The target is an HTH marR-type domain-containing protein.

Target sequence: MSASESTLPESDESTASWDDVRDLPPSAKLVAKVLEYNETLTQSQLADETLLPPRTVRYALNRLEEEGAVDSRFSFSDARKRLYTLAIEE

Starting minibinder: MSKYLKKKLKKLKKIIRDYKDWLDDDEEQIEKAIERNGDSEEVRDEFYVYALMRYLYEEIEKEDQ

Co-folded model of the target and the binder:
Amino acid sequence: MSASESTLPESDESTASWDDVRDLPPSAKLVAKVLEYNETLTQSQLADETLLPPRTVRYALNRLEEEGAVDSRFSFSDARKRLYTLAIEE
Amino acid sequence: MSKYLKKKLKKLKKIIRDYKDWLDDDEEQIEKAIERNGDSEEVRDEFYVYALMRYLYEEIEKEDQ
């Protein structure tokens, strides 16, 4: 199965896809995979799960947000913490 | 060494099993970034991620035979 689906698969601009993430830096791709597996995580949980420095995780999340590949919201129990969820459709 | 770390690494290996196709892309991206920008802090950070993923993938291959 190649990149599959047609000549111009990126026509779905409303929702990020794995093809959109594939061009991002390694850190962003790893964080996206970890979110796929774990659903919703904070930045510190992502650092723990990926074994990456917190700064690298933050950079990765910024890149994913720019691409629309993750959504974030503030935690109800701790408003200083953001919760990140993968926003990629299959 | 640590049981916690071993468990974390095992989980991460499961998560990245499909990453093989991306690993070559990562290497090429880093090489091009070095050519354009030199050895920046950003490039070093991403190289660390690539090196970690490559190490884990080689461990997966050893375990799978």
């Amino acid at each position: 199965m190649s990149a599959s689906e047609s000549t111009l698969p990126e026509s779905d601009e409303s929702t990020a896809s794995w093809d959109d993430v594939r061009d991002l830096p390694p850190s962003a791709k790893l964080v996206a995979k970890v979110l796929e597996y774990n659903e919703t995580l904070t930045q510190s949980q992502l650092a723990d799960e990926t074994l990456l420095p917190p700064r690298t995780v933050r950079y990765a999340l910024n890149r994913l947000e720019e691409e629309g590949a993750v959504d974030s919201r503030f935690s109800f129990s701790d408003a200083r913490k953001r919760l990140y969820t993968l926003a990629i459709e299959e | 060494m640590s049981k916690y770390l071993k468990k974390k690494l095992k989980k991460l290996k499961k998560i990245i099993r499909d990453y093989k196709d991306w690993l070559d892309d990562d290497e090429e991206q880093i090489e091009k970034a070095i050519e354009r920008n030199g050895d920046s802090e950003e490039v070093r950070d991403e190289f660390y991620v690539y090196a970690l993923m490559r190490y884990l993938y080689e461990e997966i291959e050893k375990e799978d035979q």

All structures and effects described here are computed predictions of the interface, not measurements.

Problem 1. In the binder, Lys8 (helix 1) forms salt bridges with target Asp48 and Glu49, and Glu41 (helix 3) with target Arg55. What do p.Lys8Gly and p.Glu41Met do?

Solution. The predicted effect is negative, so the starting design remains the running best. Gly8 loses contact and Met41 only grazes target Arg55. Lost charge pairing probably hurts, and glycine may also loosen the helix.

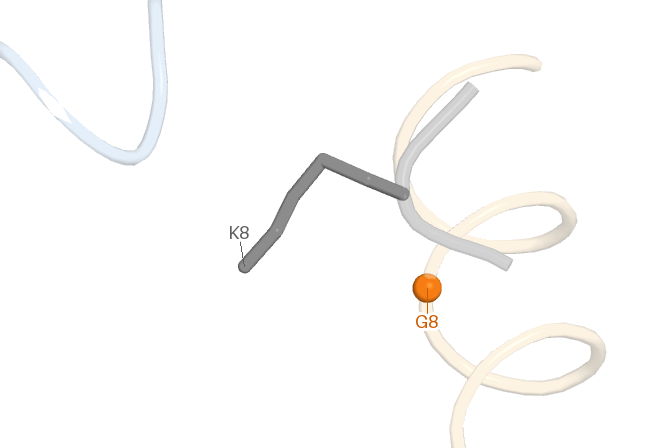
p.Lys8Gly, with the old binder laid onto the new pose and no target residue near enough to draw; close-ups show old side chains gray, new ones orange and target residues blue. Only one of the repeated predictions is pictured each time, with dashes for its possible hydrogen bonds; a bond that most other predictions lack is treated as absent in the text.

Problem 2. Binder Ile16, Asp18 and Asp21, around the first loop, lightly touch target Leu30, Lys33 and Arg22, respectively. How do p.Ile16Thr, p.Asp18Glu and p.Asp21Asn fare?

Solution. Their predicted effect is negative, and they are dropped. Thr16 and Asn21 make no steady contact. Glu18 pairs with target Lys33 but also approaches target Glu36, whose like charge may offset the gain.

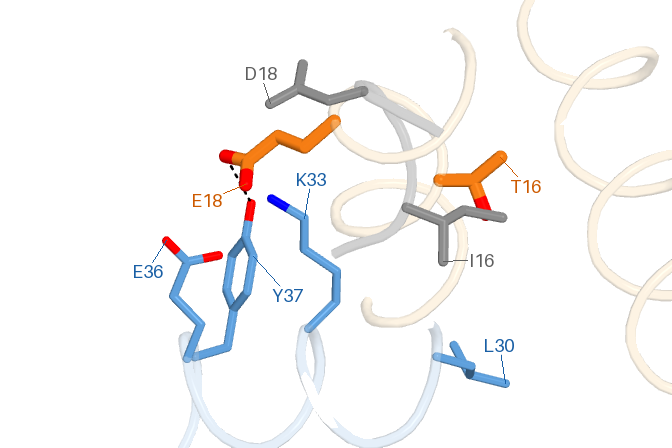
p.Asp18Glu and p.Ile16Thr with target Leu30, Lys33, Glu36 and Tyr37.

Problem 3. Binder Lys8 pairs with target Asp48 and Glu49, while binder Tyr50 (helix 3) grazes target Pro26. What follows from p.Lys8Ile and p.Tyr50Asp?

Solution. A strongly negative predicted effect rules them out. The binder cannot be placed reliably, so contacts offer no explanation. Removing salt bridges and putting charge near a nonpolar proline are both plausible costs.

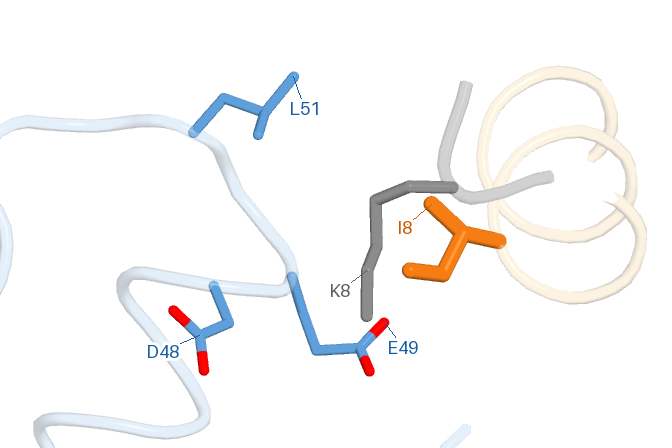
p.Lys8Ile with target Asp48, Glu49 and Leu51.

Problem 4. In binder helix 2, Trp22 rests against target Trp18, Arg22, Lys29 and Lys33, while Asp24 has no steady contact. What do p.Trp22Glu and p.Asp24Glu do?

Solution. The predicted effect is positive, and both enter the running best. Glu22 forms a salt bridge with target Lys29, and Glu24 stays off the interface. An acid may suit this basic patch better than a bulky ring, though neither substitution is tested alone.

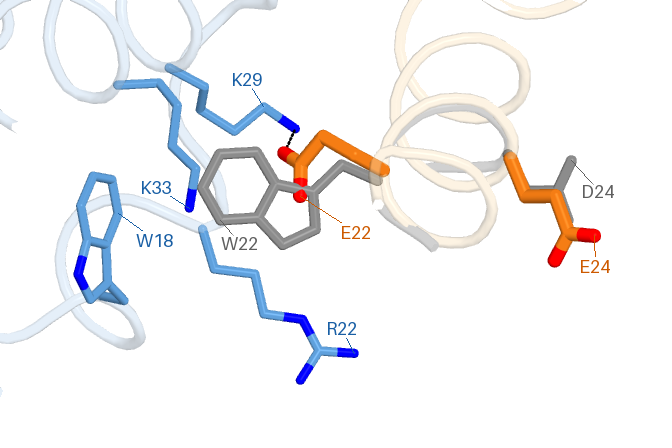
p.Trp22Glu and p.Asp24Glu with target Trp18, Arg22, Lys29 and Lys33.

Problem 5. Binder Glu22 pairs with target Lys29. Binder Gln29 (helix 2) and Glu42 (helix 3) hydrogen-bond to the target's Leu24 backbone and Tyr59, respectively. What about p.Glu22Asn, p.Gln29Arg and p.Glu42Gln?

Solution. The prediction is negative, and none is kept. Asn22 replaces its salt bridge with a hydrogen bond, and Gln42 touches target Tyr59 without bonding. Binder Arg29 pairs with target Asp23 but lies near target Lys29. Poorer charge matching around that lysine may be responsible.

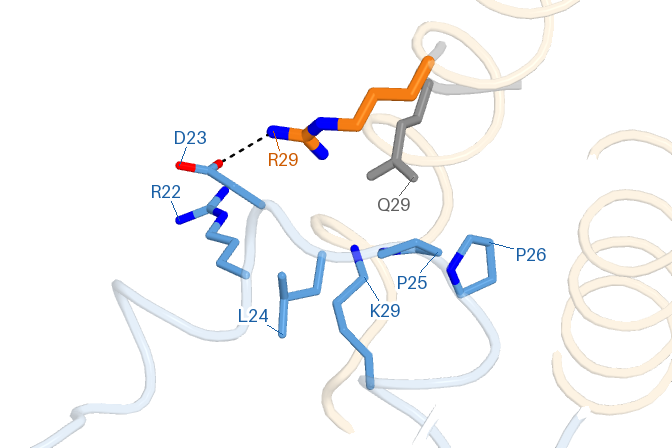
p.Gln29Arg with target Arg22, Asp23, Leu24 and Lys29.

Problem 6. In binder helix 2, Asp25 grazes target Arg22 and Lys29, Asp26 touches target Pro26 and pairs with target Lys29, and Ile34 has no steady contact. How do p.Asp25Ile, p.Asp26Leu and p.Ile34Tyr fare?

Solution. The predicted effect is roughly neutral, leaving the running best unchanged. Leu26 lies against target Pro26 and Lys29, and binder Gln29 gains a hydrogen bond to that lysine. These contacts may compensate for the lost salt bridge.

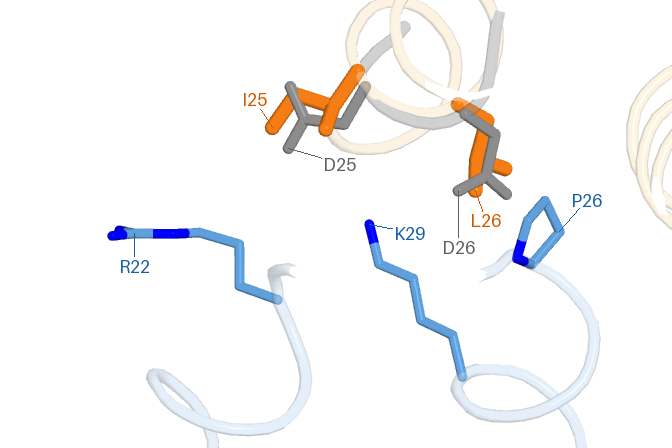
p.Asp26Leu and p.Asp25Ile with target Arg22, Pro26 and Lys29.

Problem 7. Binder Glu22 and Glu41 pair with target Lys29 and Arg55. Binder Glu46 (helix 3) nestles against target Pro25, Pro26 and Ser27, hydrogen-bonding to the serine's backbone and side chain. What do p.Glu22Asp, p.Glu41Ser and p.Glu46Leu do?

Solution. Their predicted effect is strongly negative, so all are discarded. The shorter Asp22 and Ser41 lose the salt bridges. Leu46 still meets the prolines, but its side chain cannot hydrogen-bond. Any of these polar losses could contribute.

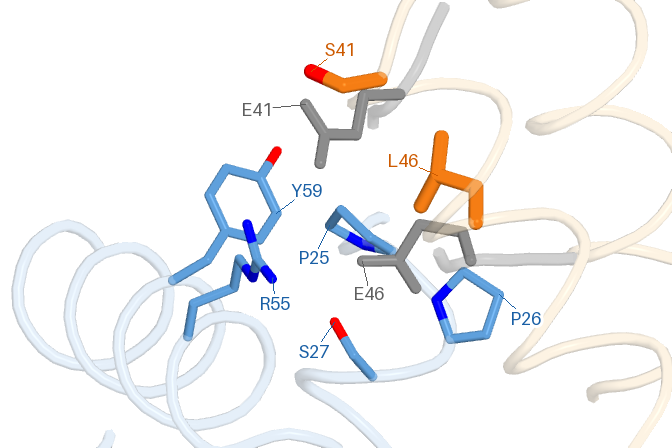
p.Glu46Leu and p.Glu41Ser with target Pro25, Pro26, Ser27 and Arg55.

Problem 8. Binder Leu5 (helix 1) brushes target Leu51, and binder Tyr19 (loop) brushes target Lys29, Leu30 and Lys33. What comes of p.Leu5Met and p.Tyr19Gly?

Solution. A negative effect is predicted, and the running best stands. Met5 settles against target Leu51, while Gly19 only grazes target Lys33. Binder Glu22 switches its salt bridge to that lysine, and binder Gln29 and Glu42 lose hydrogen bonds. A more flexible loop may be shifting the fit.

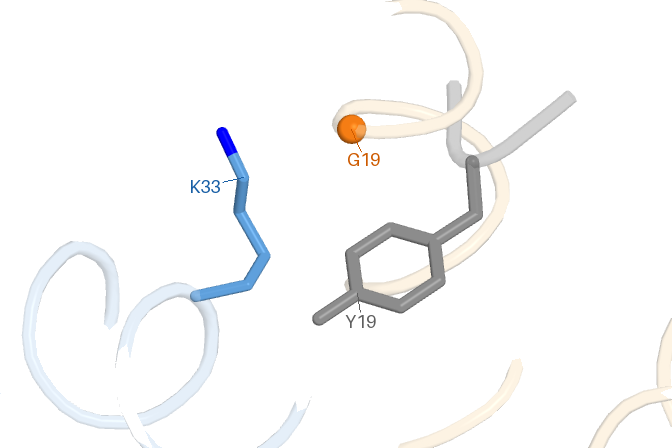
p.Tyr19Gly with target Lys33, the old binder laid onto the new pose.

Problem 9. Binder Tyr4 (helix 1) hydrogen-bonds to target Asp48, and binder Glu46 to target Ser27. How do p.Tyr4Leu and p.Glu46Ile fare?

Solution. The prediction is strongly negative, and neither is retained. No dependable arrangement emerges from which to read contacts. As in trial 7, a hydrocarbon replaces Glu46, suggesting that its hydrogen bonds matter, although neither trial isolates it.

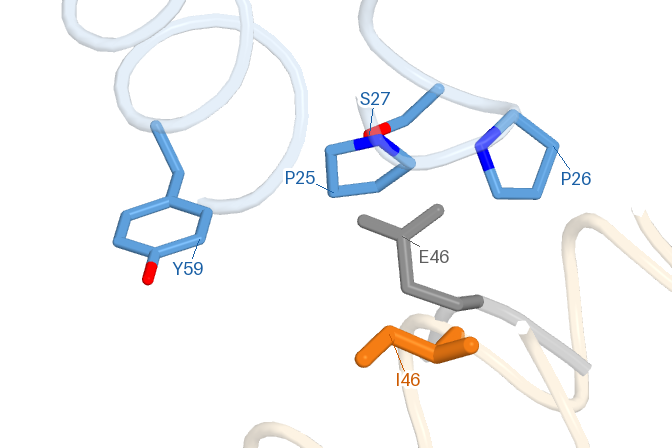
p.Glu46Ile with target Pro25, Pro26, Ser27 and Tyr59.

Problem 10. Binder Glu42 touches target Tyr59 and hydrogen-bonds to it. What does p.Glu42Arg do alone?

Solution. Its predicted effect is positive, and it joins the running best. Arg42 lies against the tyrosine without the hydrogen bond. Arginine's flat, positively charged end often suits aromatic rings, which may explain the gain.

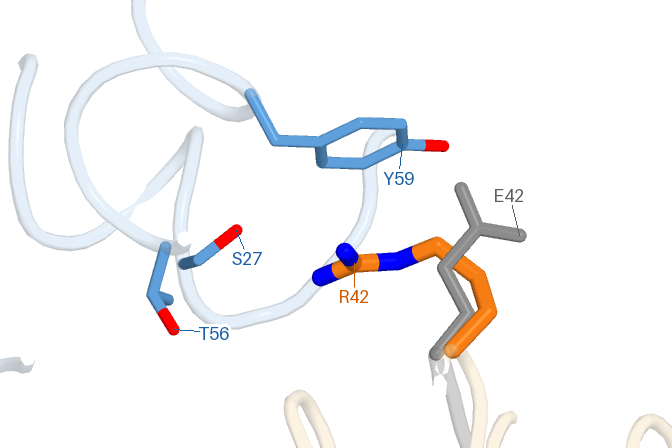
p.Glu42Arg with target Ser27, Thr56 and Tyr59.

Problem 11. Binder Val49 (helix 3) sits against target Pro26, Ser27 and Leu52. What does p.Val49Ala do alone?

Solution. The predicted effect is negative, so valine stays. Ala49 keeps target Pro26 and Ser27 but no longer reaches Leu52, probably leaving a nonpolar space underfilled.

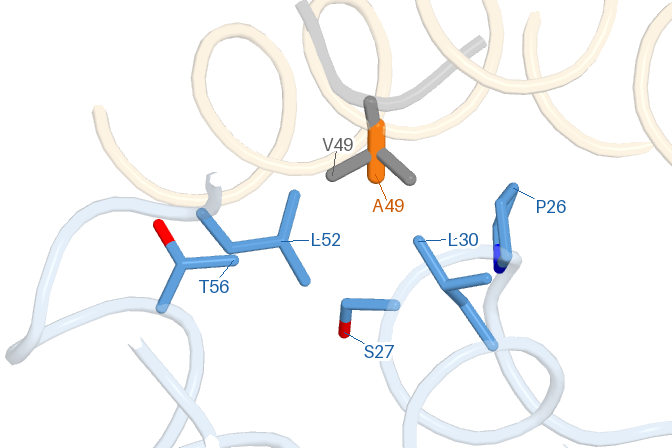
p.Val49Ala with target Pro26, Ser27, Leu30 and Leu52.

Problem 12. Binder Arg36 (helix 2) has no steady contact, while binder Tyr48 (helix 3) covers target Leu52 and Pro53. What about p.Arg36Glu and p.Tyr48Gly?

Solution. The pair is negative in the prediction and is set aside. Neither new residue holds a target contact. Losing the ring's nonpolar cover is a likely cause, and glycine may weaken the helix too.

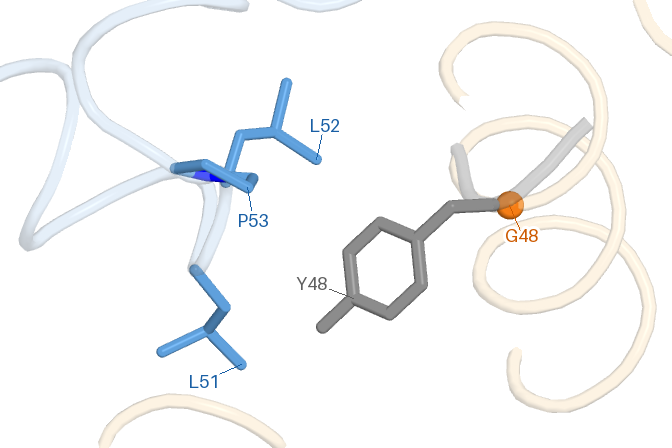
p.Tyr48Gly with target Leu51, Leu52 and Pro53.

Problem 13. Binder Ile16 (helix 1) grazes target Leu30, and binder Leu23 (helix 2) has no steady contact. What follows from p.Ile16Leu and p.Leu23Ala?

Solution. A strongly negative effect is predicted, and both are dropped. Leu16 rests more fully on target Leu30 and Ala23 stays off the interface, so contacts do not explain the result. Leu23 may support the binder's own fold.

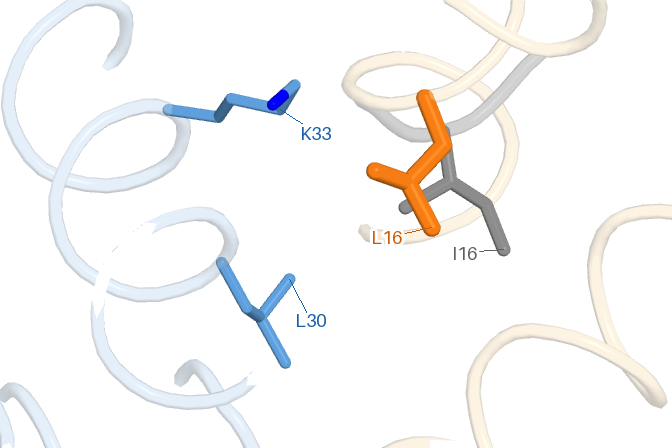
p.Ile16Leu with target Leu30 and Lys33.

Problem 14. In binder helix 2, Leu23 has no steady contact, Asp25 brushes target Lys29, and Ile30 brushes target Pro26. How do p.Leu23Ala, p.Asp25Ile and p.Ile30Val fare?

Solution. The predicted effect is strongly negative, and none carries forward. The binder's placement is too uncertain to assign contacts. Sharing p.Leu23Ala with trial 13 strengthens the suspicion about the fold without proving it.

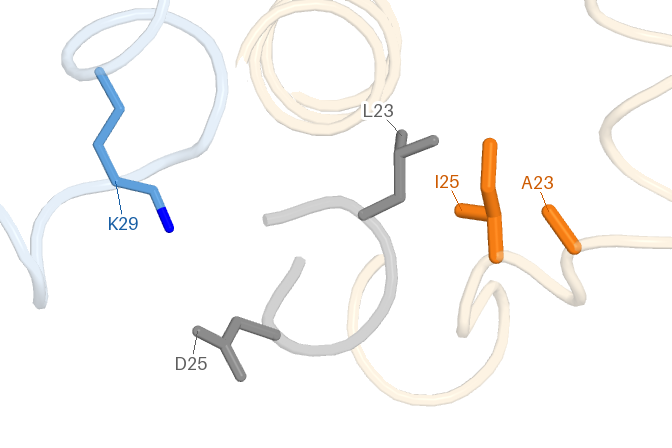
p.Asp25Ile and p.Leu23Ala with target Lys29, the variant laid onto the earlier design's pose.

Problem 15. Binder Asp26 touches target Pro26 and pairs with target Lys29, while binder Tyr48 covers target Leu52 and Pro53. What do p.Asp26Leu and p.Tyr48Gly do?

Solution. Together they are strongly negative in the prediction and are discarded. Leu26 touches both former partners without a salt bridge, Gly48 loses contact, and binder Lys11 leaves target Tyr37 and Asn38. Since Leu26 is tolerated in trial 6, the missing tyrosine or the combination seems the likelier cause.

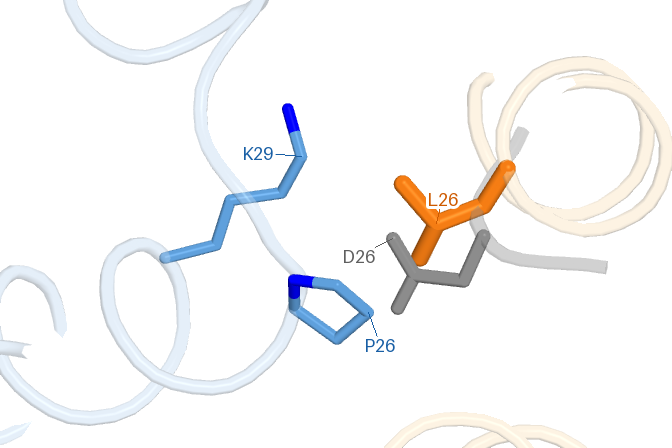
p.Asp26Leu with target Pro26 and Lys29.

Problem 16. Binder Asp26 and Tyr48 start with those same contacts, and binder Gln29 hydrogen-bonds to the target's Leu24 backbone. What comes of p.Asp26Leu, p.Gln29Met and p.Tyr48Gly?

Solution. The running best stands, as the predicted effect is strongly negative. Leu26 and Gly48 behave as before, and Met29 trades the hydrogen bond for contact along target Asp23, Leu24 and Pro25. Binder Met53 also leaves target Leu30. The added packing apparently cannot repay the losses.

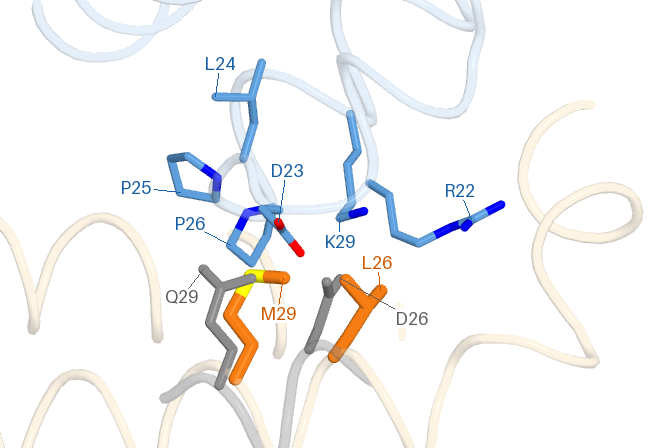
p.Gln29Met and p.Asp26Leu with target Asp23, Leu24, Pro25, Pro26 and Lys29.

Problem 17. Binder Tyr4 hydrogen-bonds to target Asp48, binder Arg42 lies against target Tyr59, and binder Tyr57 (helix 3) has no steady contact. What about p.Tyr4Glu, p.Arg42Glu and p.Tyr57Phe?

Solution. The prediction is strongly negative, so none is kept. Glu4 and Phe57 hold no contact, while Glu42 regains its hydrogen bond to target Tyr59. Reversing trial 10 probably contributes, though the contacts do not explain so large a drop.

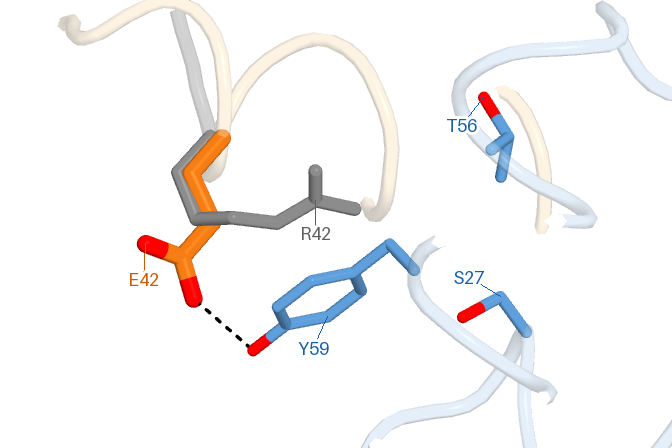
p.Arg42Glu with target Ser27, Thr56 and Tyr59.

Problem 18. Binder Tyr4 hydrogen-bonds to target Asp48. In binder helix 2, Glu27 has no steady contact and Ile30 grazes target Pro26. How do p.Tyr4Glu, p.Glu27Arg and p.Ile30Val fare?

Solution. The predicted effect is positive, and all enter the running best. Glu4 and Arg27 hold no contact, and Val30 still grazes the proline. Elsewhere, binder Lys14 meets target Tyr37, while binder Tyr19 touches target Lys33 and binder Glu22 forms a salt bridge with it. The benefit may be indirect, and no single substitution can be credited.

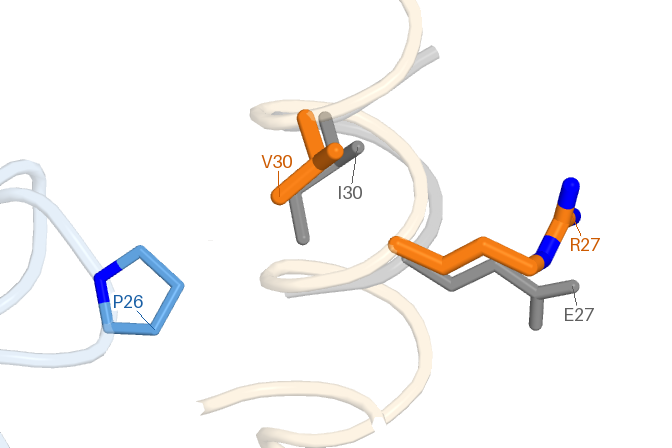
p.Ile30Val and p.Glu27Arg with target Pro26.

The overall best is the design from trial 18, carrying p.Tyr4Glu, p.Trp22Glu, p.Asp24Glu, p.Glu27Arg, p.Ile30Val and p.Glu42Arg. Relative to the start, the predicted effect is strongly positive, and the interface is modelled with confidence.

Final sequence: MSKELKKKLKKLKKIIRDYKDELEDDREQVEKAIERNGDSERVRDEFYVYALMRYLYEEIEKEDQ

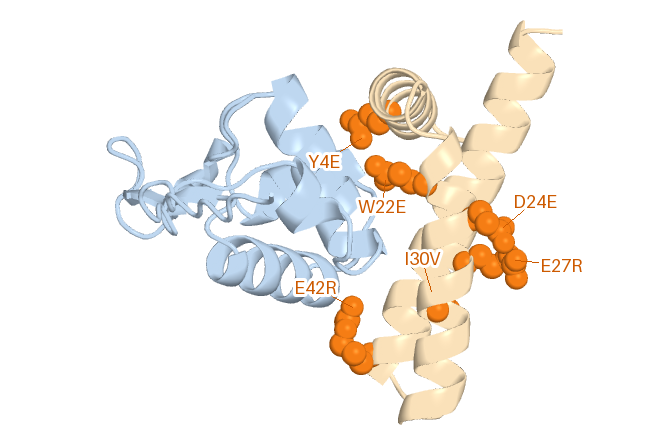
The final complex, with the target pale blue, the binder pale orange and side chains that differ from the start as orange spheres.

The predictions favor a binder whose helix 3 combines nonpolar cover with well-placed polar groups. Binder Val49 and Tyr48 supply bulk over target Pro26, Leu52 and Pro53, and binder Met53 covers target Leu30. Around them, binder Glu46 hydrogen-bonds to target Ser27, and acids at binder positions 41 and 45 meet target Arg55. Single substitutions give the clearest evidence: valine over alanine at binder position 49, and arginine over glutamate at 42, beside target Tyr59.

In helix 2, the favored design offers acids at 22 and 26 to target Lys33 and Lys29, although the acid at 26 appears replaceable in some settings, and Gln29 bonds to the target backbone. Helix 1 lays Leu5, Leu9 and Leu12 against target Leu51 and Ile15 against target Val34 and Tyr37, with lysines at 8 and 11 beside target Asp48 and Glu49.

The predictions disfavor combinations that put glycine at binder positions 8, 19 or 48, remove the charge at 8 or 41, make 46 hydrophobic, or shrink Leu23 to alanine even though it has no steady target contact. These warnings come from grouped substitutions, so each position's share remains an inference.